Q: A glutamate on one of the target's helices sits among hydrophobic side chains, hydrogen-bonded to a nanobody loop. The target is a HigA-family addiction module antidote protein from an Acidobacteriota bacterium, possibly just one domain of it.

The target sequence is: MARLKPIHPGEILREEFMVPLHLNANKLALALHVPAPSIYEIVKEERGISAEMALRLGYVFGTTPDFWLNLQSEFDLRVVRNQKEAKVKNQVRPLEVHG

The starting nanobody is: QVQLVESGGGLVQAGGSLRLSCAVSGRTSNTVAMGWFRQAPGKEREFVATIFSKTGFLLYADSVKGRFTISRDTAKNMVFLQMNSLKIEDTALYYCAVERFQPEPGDEIEKVETYWGQGTQVTVSS

In silico complex, binder last:
Amino acid sequence: MARLKPIHPGEILREEFMVPLHLNANKLALALHVPAPSIYEIVKEERGISAEMALRLGYVFGTTPDFWLNLQSEFDLRVVRNQKEAKVKNQVRPLEVHG
Amino acid sequence: QVQLVESGGGLVQAGGSLRLSCAVSGRTSNTVAMGWFRQAPGKEREFVATIFSKTGFLLYADSVKGRFTISRDTAKNMVFLQMNSLKIEDTALYYCAVERFQPEPGDEIEKVETYWGQGTQVTVSS
């Protein structure tokens, strides 16, 4: 089975929100009241979405903040699985549950 | 206007499987995502699974990962939720949802609006 490519939240922001709405990073940054480099780094998939950014994106786009945080959490876990899951499974054992 | 009709709910024993279907009709342009939510008695509606329109990316709530699979048939405008290894805590009213951008006045950024079906009941017994 091929390794799954992690989907960065910046790809979702770019492809599902910004492209269809014809938004560039500068215009979105103005609406969010954040510096434009923050948006550039997210859409380049170089920076994750913080809780504060998730809140701002929720207000701008009408989503919940949890929408963005769930994307970030899924990305983070997928990256770790791709890099370290075999090592972690080899090192860590389940605890025995006492009856 | 978007119309959503869920089906496939019912009574099933723990460990069993069900497949939910959602027929989506009406205006479906500008769709961001389609998905499933659920609401158990006395609880708030919670996210279950989403499939994104442009990327096809699948997102699941932690509580259902590995057990539930969302899929779609774009030609038939249908969304499905395959539910395996069902647990008593999966008992809930399951809603199909479609998220679309809505026009805003002036230069304001379009916002997501969520459209809901009436729900289909899933009851898991021991």

How do they meet?

A: Everything said here about structure and binding comes from computation, not measurement. The glutamate is target E16, counting sequentially along each chain without antibody numbering. The binder's CDR2 loop lies against it and its helical neighbors, while CDR3 reaches toward target L21, L23 and F61.

Q: Binder F52, in CDR2, rests against target I12, E16, F67 and L71, and binder L59 against target E74. Is the F52->P/L59->E variant predicted to bind more strongly?

A: No, it appears to bind far more weakly, and no reliable bound arrangement emerges. Proline removes an aromatic ring from a hydrophobic patch, and glutamate brings negative charge toward target E74. Either could be responsible.

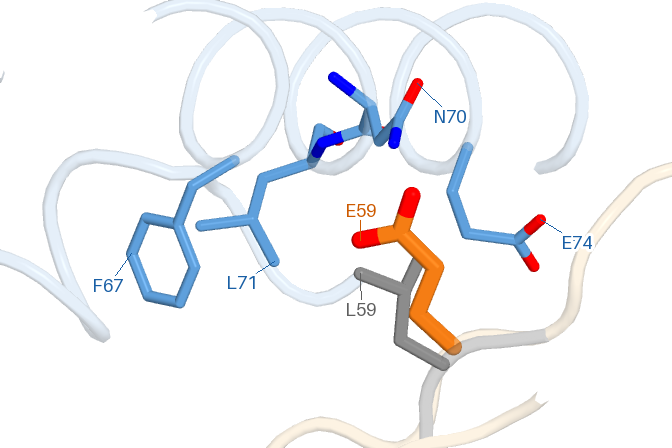
L59->E, laid onto the earlier design's pose, near target F67, L71 and E74, with the old side chain gray, the new one orange and target residues blue. Dashes in these pictures mark polar contacts in a single prediction; the text follows the consensus of the predictions, so the two can differ.

Q: Binder K54, in CDR2, touches target E15 and E16. Binder K111, in CDR3, touches target F61 and hydrogen-bonds to the backbone of target Y59 and V60. Does K54->R/K111->R leave the target bound more firmly in the model?

A: Yes, more firmly, and it becomes the best design so far. R111 keeps the lysine's contacts. R54 adds a hydrogen bond to the backbone of target E15 and reaches target P20, which binder F101 now also meets. Arginine's broad, hydrogen-bonding tip may suit exposed carbonyls, though the mutations cannot be credited separately.

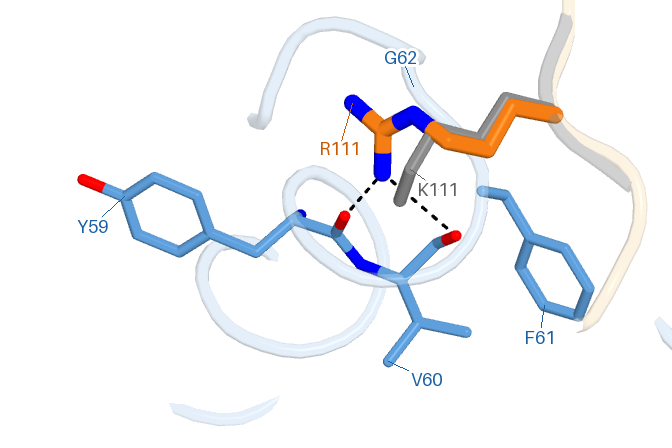
K111->R beside target Y59, V60, F61 and G62.

Q: In CDR3, binder D107 grazes target K27, and binder E110 leans on target L21. Is D107->A/E110->P predicted to be beneficial, detrimental or neutral?

A: Beneficial, so both are carried forward. A107 has no lasting contact, and P110 still leans on target L21. Binder F101 slips off target P20, and R111 loses its bond to target V60. The contacts do not explain the gain, but proline may stiffen the loop and suit a leucine neighbor better.

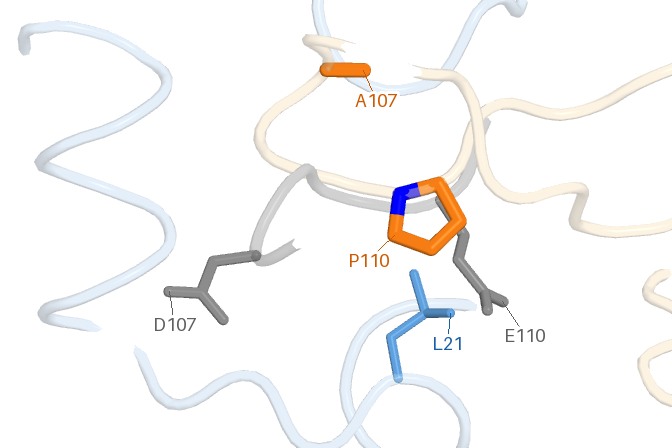
E110->P and D107->A, with target L21.

Q: Binder F57, in CDR2, now lies against target I7 and I12. Is F57->I predicted to bind more strongly?

A: Yes, it appears stronger, and it becomes the best design so far. I57 keeps both partners and adds target E11. Binder R54 gains target V19, while binder L59 leaves target E74. A compact, branched side chain probably fits here better than a flat ring.

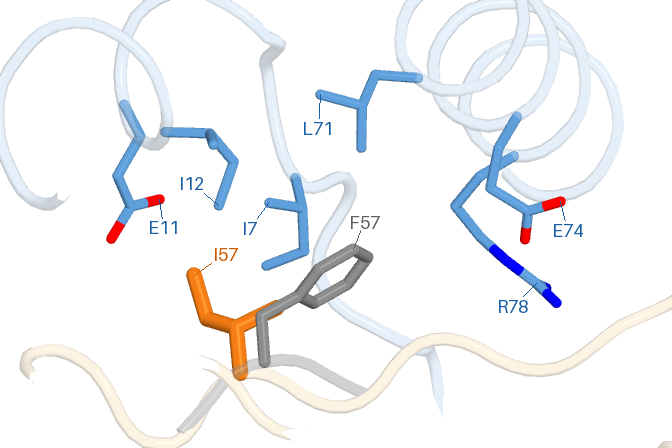
F57->I among target I7, E11 and I12.

Q: Binder V32, in CDR1, touches target F17, and binder F52 covers target I12, E16 and F67. Would V32->T/F52->R be expected to hold the target more firmly?

A: No, much less firmly. T32 only brushes target E16, and R52 keeps that glutamate alone. Both mutations put polar groups where hydrophobic contacts were, which probably explains the loss.

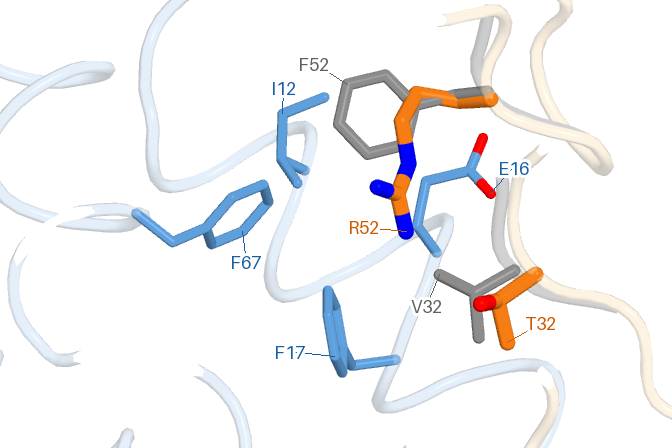
F52->R and V32->T near target I12, E16, F17 and F67.

Q: Binder T55, in CDR2, touches target E15 and E16 and hydrogen-bonds to the latter. Binder V112, in CDR3, pairs backbone to backbone with target F61. Which predicted label fits T55->S/V112->L: beneficial, detrimental or neutral?

A: Detrimental. The hydrogen bonds survive and L112 reaches target F17 and T63, but S55 loses threonine's close packing. The missing methyl may matter, or leucine may fit awkwardly.

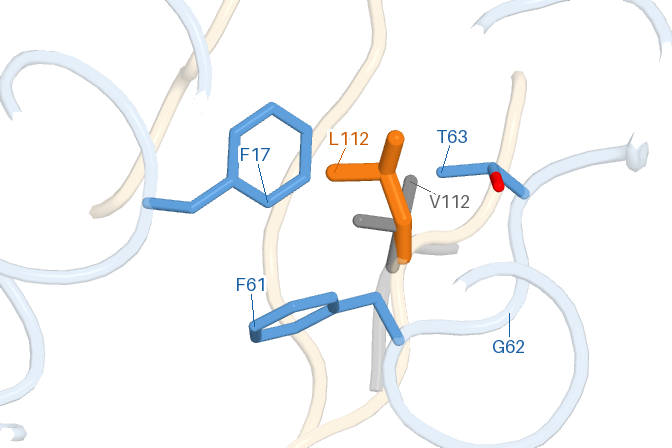
V112->L near target F17, F61, G62 and T63.

Q: Binder F52 sits on target I12, E16 and F67, and binder I57 on target I7, E11 and I12. Is F52->Y/I57->L predicted to bind more strongly?

A: No, it appears far weaker. Y52 keeps its partners and adds target L71, and binder E99 meets target F67, but L57 loses target I12. A buried hydroxyl or leucine's different branching could outweigh the added contacts.

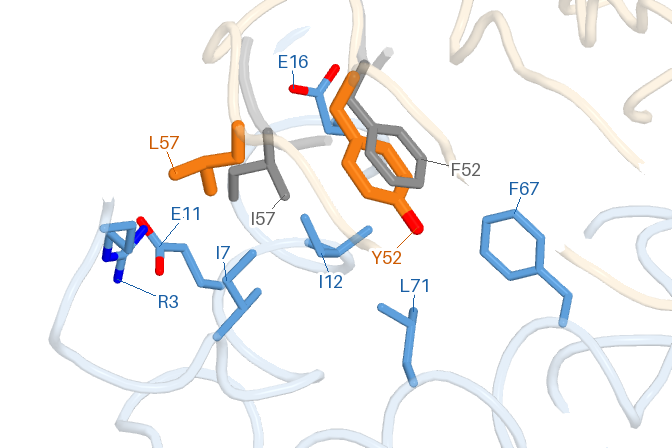
F52->Y and I57->L near target I7, E11, I12, E16, F67 and L71.

Q: In CDR3, binder I109 nestles against target L23, V60 and F61, while binder E113 has no regular partner. Does I109->Y/E113->K give a firmer predicted hold?

A: No, about as firm, so neither is kept. Y109 retains target L23 and trades V60 and F61 for A31, while K113 makes no steady contact. The new packing may roughly offset the old.

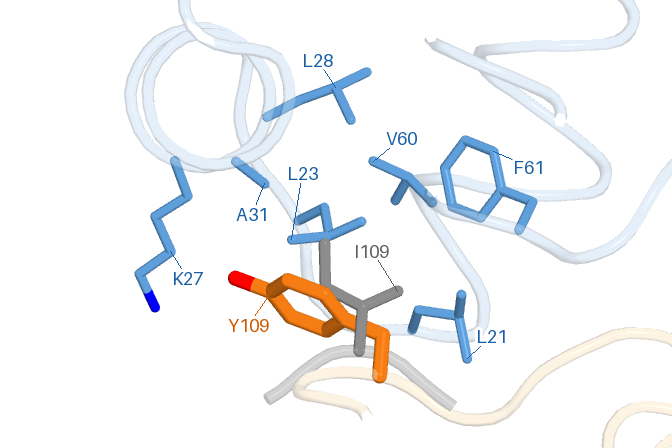
I109->Y near target L23, A31, V60 and F61.

Q: Binder S53, in CDR2, skims target E16, and binder I109 touches target L23, V60 and F61. How do the predictions label S53->N/I109->V?

A: Neutral, and it is not carried forward. N53 remains at the fringe of target E16, and V109 keeps isoleucine's partners. A slightly smaller branched side chain seems sufficient there.

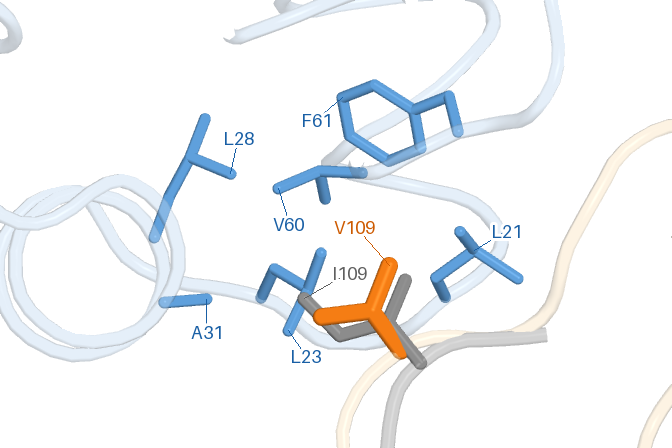
I109->V near target L23, V60 and F61.

Q: With binder I109 on that same patch and binder V112 backbone-bonded to target F61, is I109->M/V112->S predicted to bind more strongly?

A: No, it appears far weaker. M109 keeps the same partners and S112 adds a hydrogen bond to the backbone of target F61, but binder R111 stops resting on that residue. Replacing two branched side chains may loosen the loop, though the contacts hardly explain so large a drop.

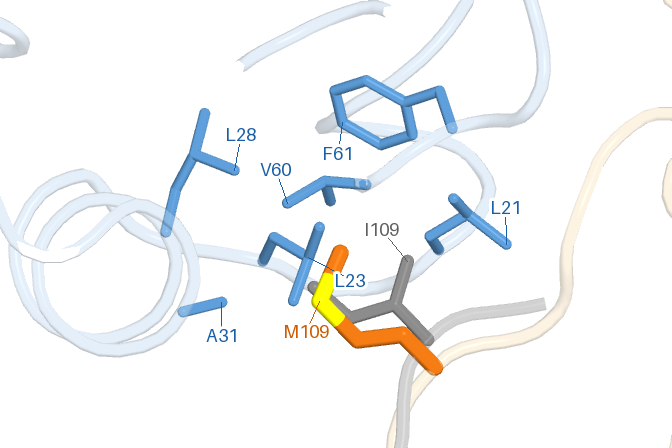
I109->M near target L23, V60 and F61.

Q: Binder S53 skims target E16, and binder I57 meets target I7, E11 and I12. Does S53->T/I57->L leave the target more firmly bound than the best design so far, as modelled?

A: No, much less firmly. T53 still only skims the glutamate, and L57 again loses target I12. That recurring loss casts suspicion on leucine, but threonine could contribute.

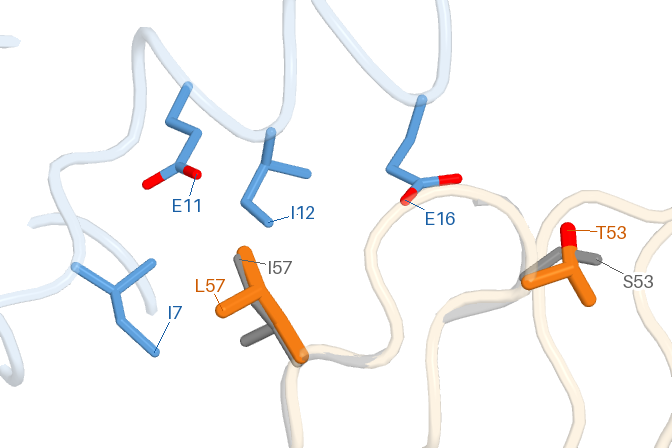
I57->L and S53->T near target I7, E11, I12 and E16.

Q: Binder F52 and I57 share target I12, with target F67 and I7 among their other partners. Is F52->S/I57->N expected to be beneficial, detrimental or neutral?

A: Severely detrimental, with no trustworthy placement on the target. Small polar side chains presumably cannot cover this hydrophobic surface.

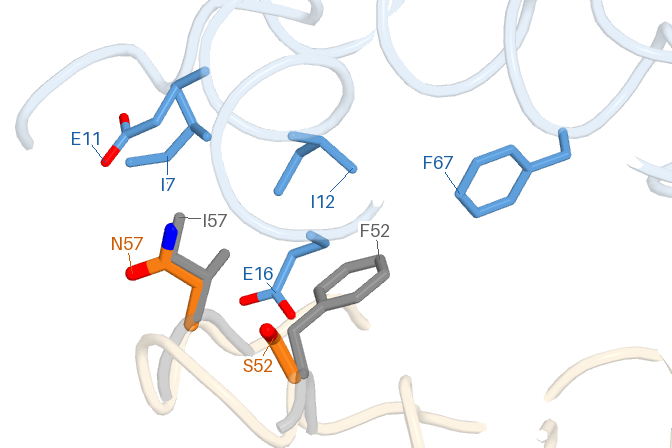
I57->N and F52->S, laid onto the earlier design's pose, near target I7, I12, E16 and F67.

Q: Binder S53 makes only glancing contact with target E16. Is S53->T alone predicted to bind more strongly?

A: No, it appears weaker. The contact is unchanged, so the cause may be internal: branching close to the backbone could strain CDR2, which would fit asparagine seeming tolerated. The drop is smaller than with S53->T/I57->L, suggesting that leucine carries its own cost.

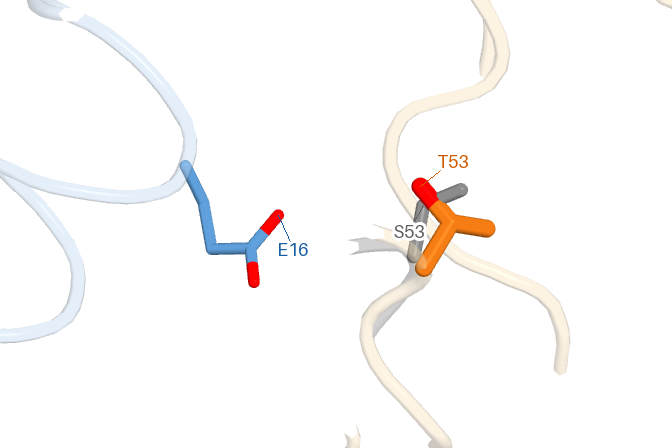
S53->T beside target E16.

Q: Binder E104, in CDR3, has no steady partner on the target. Does E104->V tighten the predicted hold?

A: No, it is about as firm, and the glutamate stays. V104 also lies clear of the target, so its chemistry probably matters little to the interface.

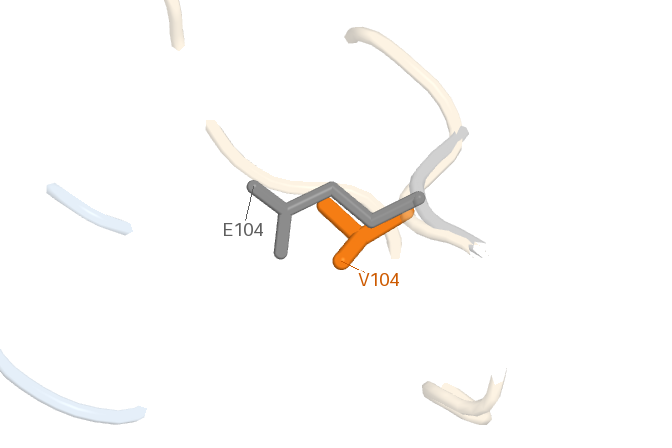
E104->V, with no target residue close enough to draw.

Q: Binder L59 now touches target L71, and binder F101, in CDR3, lies across target F17, P20 and L21. What is the predicted label for L59->E/F101->L?

A: Strongly detrimental. E59 still touches target L71, but L101 loses target P20 and binder R54 loses target V19. A charge against leucine, not far from target E74, may be costly, as may losing the broad ring.

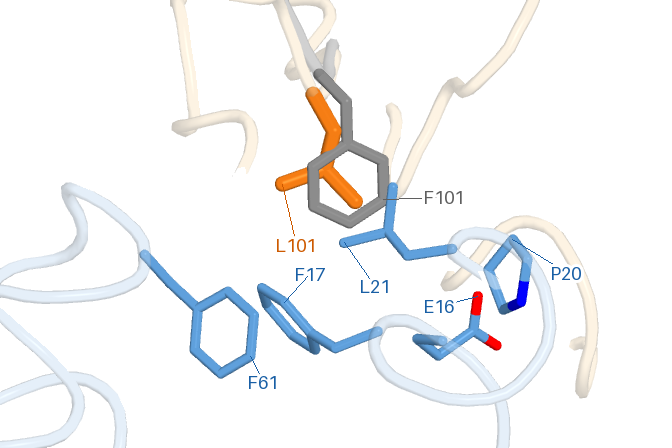
F101->L near target F17, P20 and L21.

Q: Binder F52 covers target I12, E16 and F67. Binder R111 rests on target F61 and G62 and hydrogen-bonds to the backbone of target Y59. Is F52->A/R111->V predicted to bind more strongly?

A: No, it appears far weaker, and the binder finds no dependable position. Alanine probably leaves a gap where the ring was, and valine's side chain cannot donate a hydrogen bond.

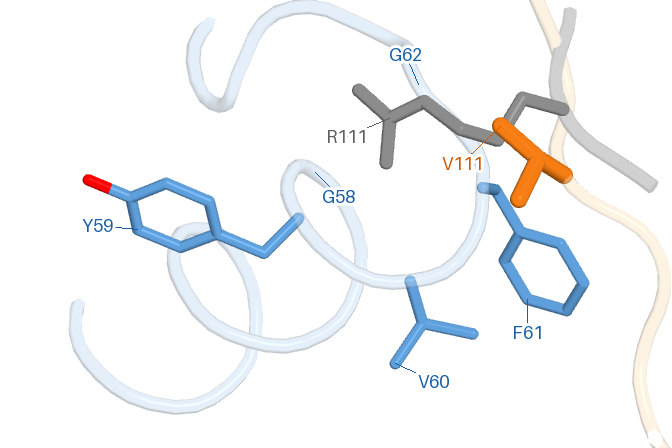
R111->V near target Y59, V60, F61 and G62.

Q: Binder F101 contacts target F17, P20 and L21, and binder I109 contacts target L23, V60 and F61. Would F101->Y/I109->W be expected to grip more firmly?

A: No, less firmly. Y101 loses target P20. W109 gains target L28 and A31 but gives up target F61, as does binder R111. The extra bulk may nudge CDR3 out of place, though neither mutation is isolated.

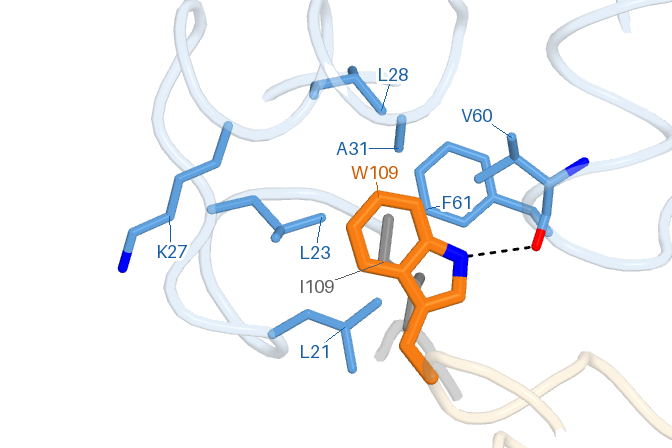
I109->W near target L23, L28, A31, V60 and F61.

Q: Binder F52 touches target I12, E16 and F67, beside binder I57 on target I7, E11 and I12. Is F52->P/I57->L beneficial, detrimental or neutral in the predictions?

A: Heavily detrimental, and no convincing complex forms. Proline removes the aromatic ring and may distort the backbone, probably compounding leucine's poorer fit.

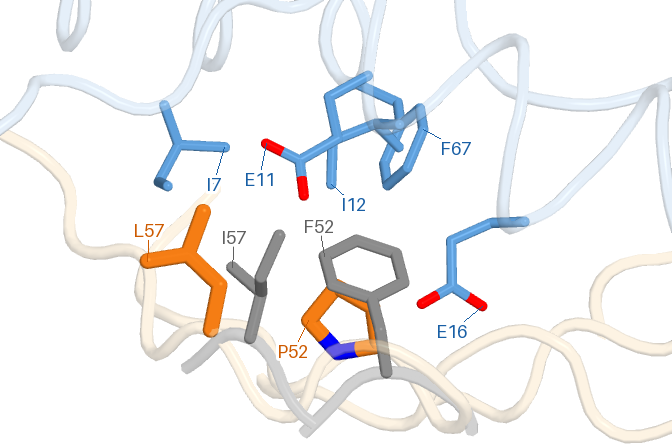
I57->L and F52->P near target I7, I12, E16 and F67.

Q: Binder F52 spans target I12, E16 and F67, while binder T55 touches target E15 and hydrogen-bonds to target E16. Is F52->L/T55->S predicted to bind more strongly?

A: No, it appears far weaker. L52 falls short of target F67, and S55 again keeps the hydrogen bonds but loses the packing. Being hydrophobic may not be enough at position 52, although serine could share the blame.

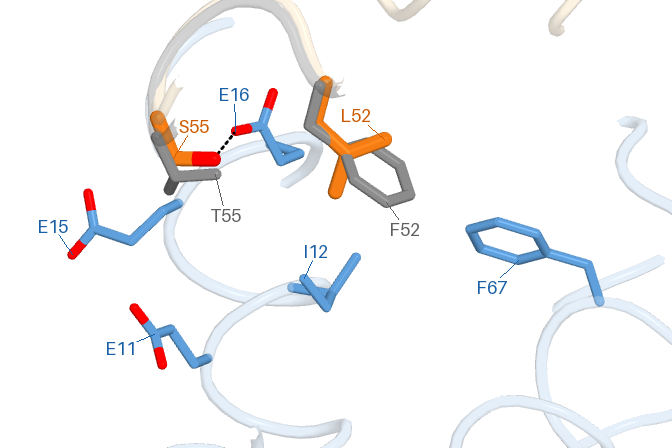
F52->L and T55->S near target I12, E15, E16 and F67.

Q: Which design comes out best overall?

A: The one carrying K54->R/F57->I/D107->A/E110->P/K111->R. It is predicted to bind far more strongly than the start, with a confidently modelled interface.

Its sequence is: QVQLVESGGGLVQAGGSLRLSCAVSGRTSNTVAMGWFRQAPGKEREFVATIFSRTGILLYADSVKGRFTISRDTAKNMVFLQMNSLKIEDTALYYCAVERFQPEPGAEIPRVETYWGQGTQVTVSS

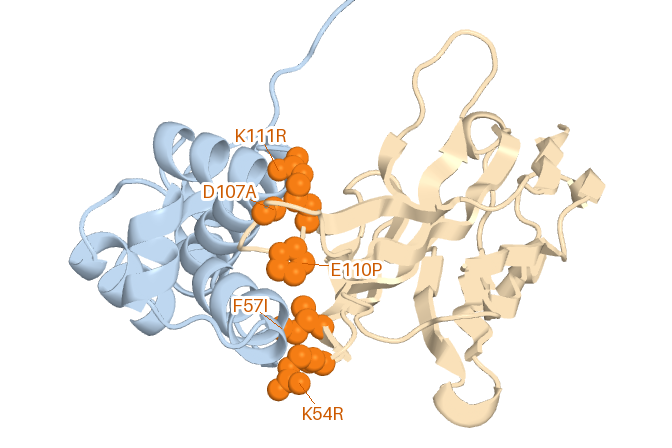
The whole final complex, with the target pale blue, the binder pale orange and the side chains that differ from the start as orange spheres.

Q: What does this target want from a binder?

A: The predictions favor close-fitting hydrophobic side chains, with hydrogen bonds to target E16 and to exposed backbone. In CDR2, that means binder F52 over target I12 and F67, and binder I57 against target I7 and I12. Every variant replacing F52 fares much worse, though each carries a second mutation. Binder R54 and T55 hold target E16, and binder L59 covers target L71. Outside that loop, binder V32 meets target F17, and framework K65 forms a salt bridge with target E74.

In CDR3, they favor binder F101 across target F17, P20 and L21, with P110 also on that leucine. Position 109 takes a hydrophobic side chain against target L23, V60 and F61, with some latitude in size. Binder R111 and V112 bond to the backbone of target Y59 and F61 respectively.

The predictions argue against threonine at binder position 53 and probably leucine at 57. Less certainly, because those mutations come in pairs, they disfavor polar replacements at 32, 52, 57, 59 and 112, and serine at 55. Extra contacts alone are no guarantee of stronger predicted binding.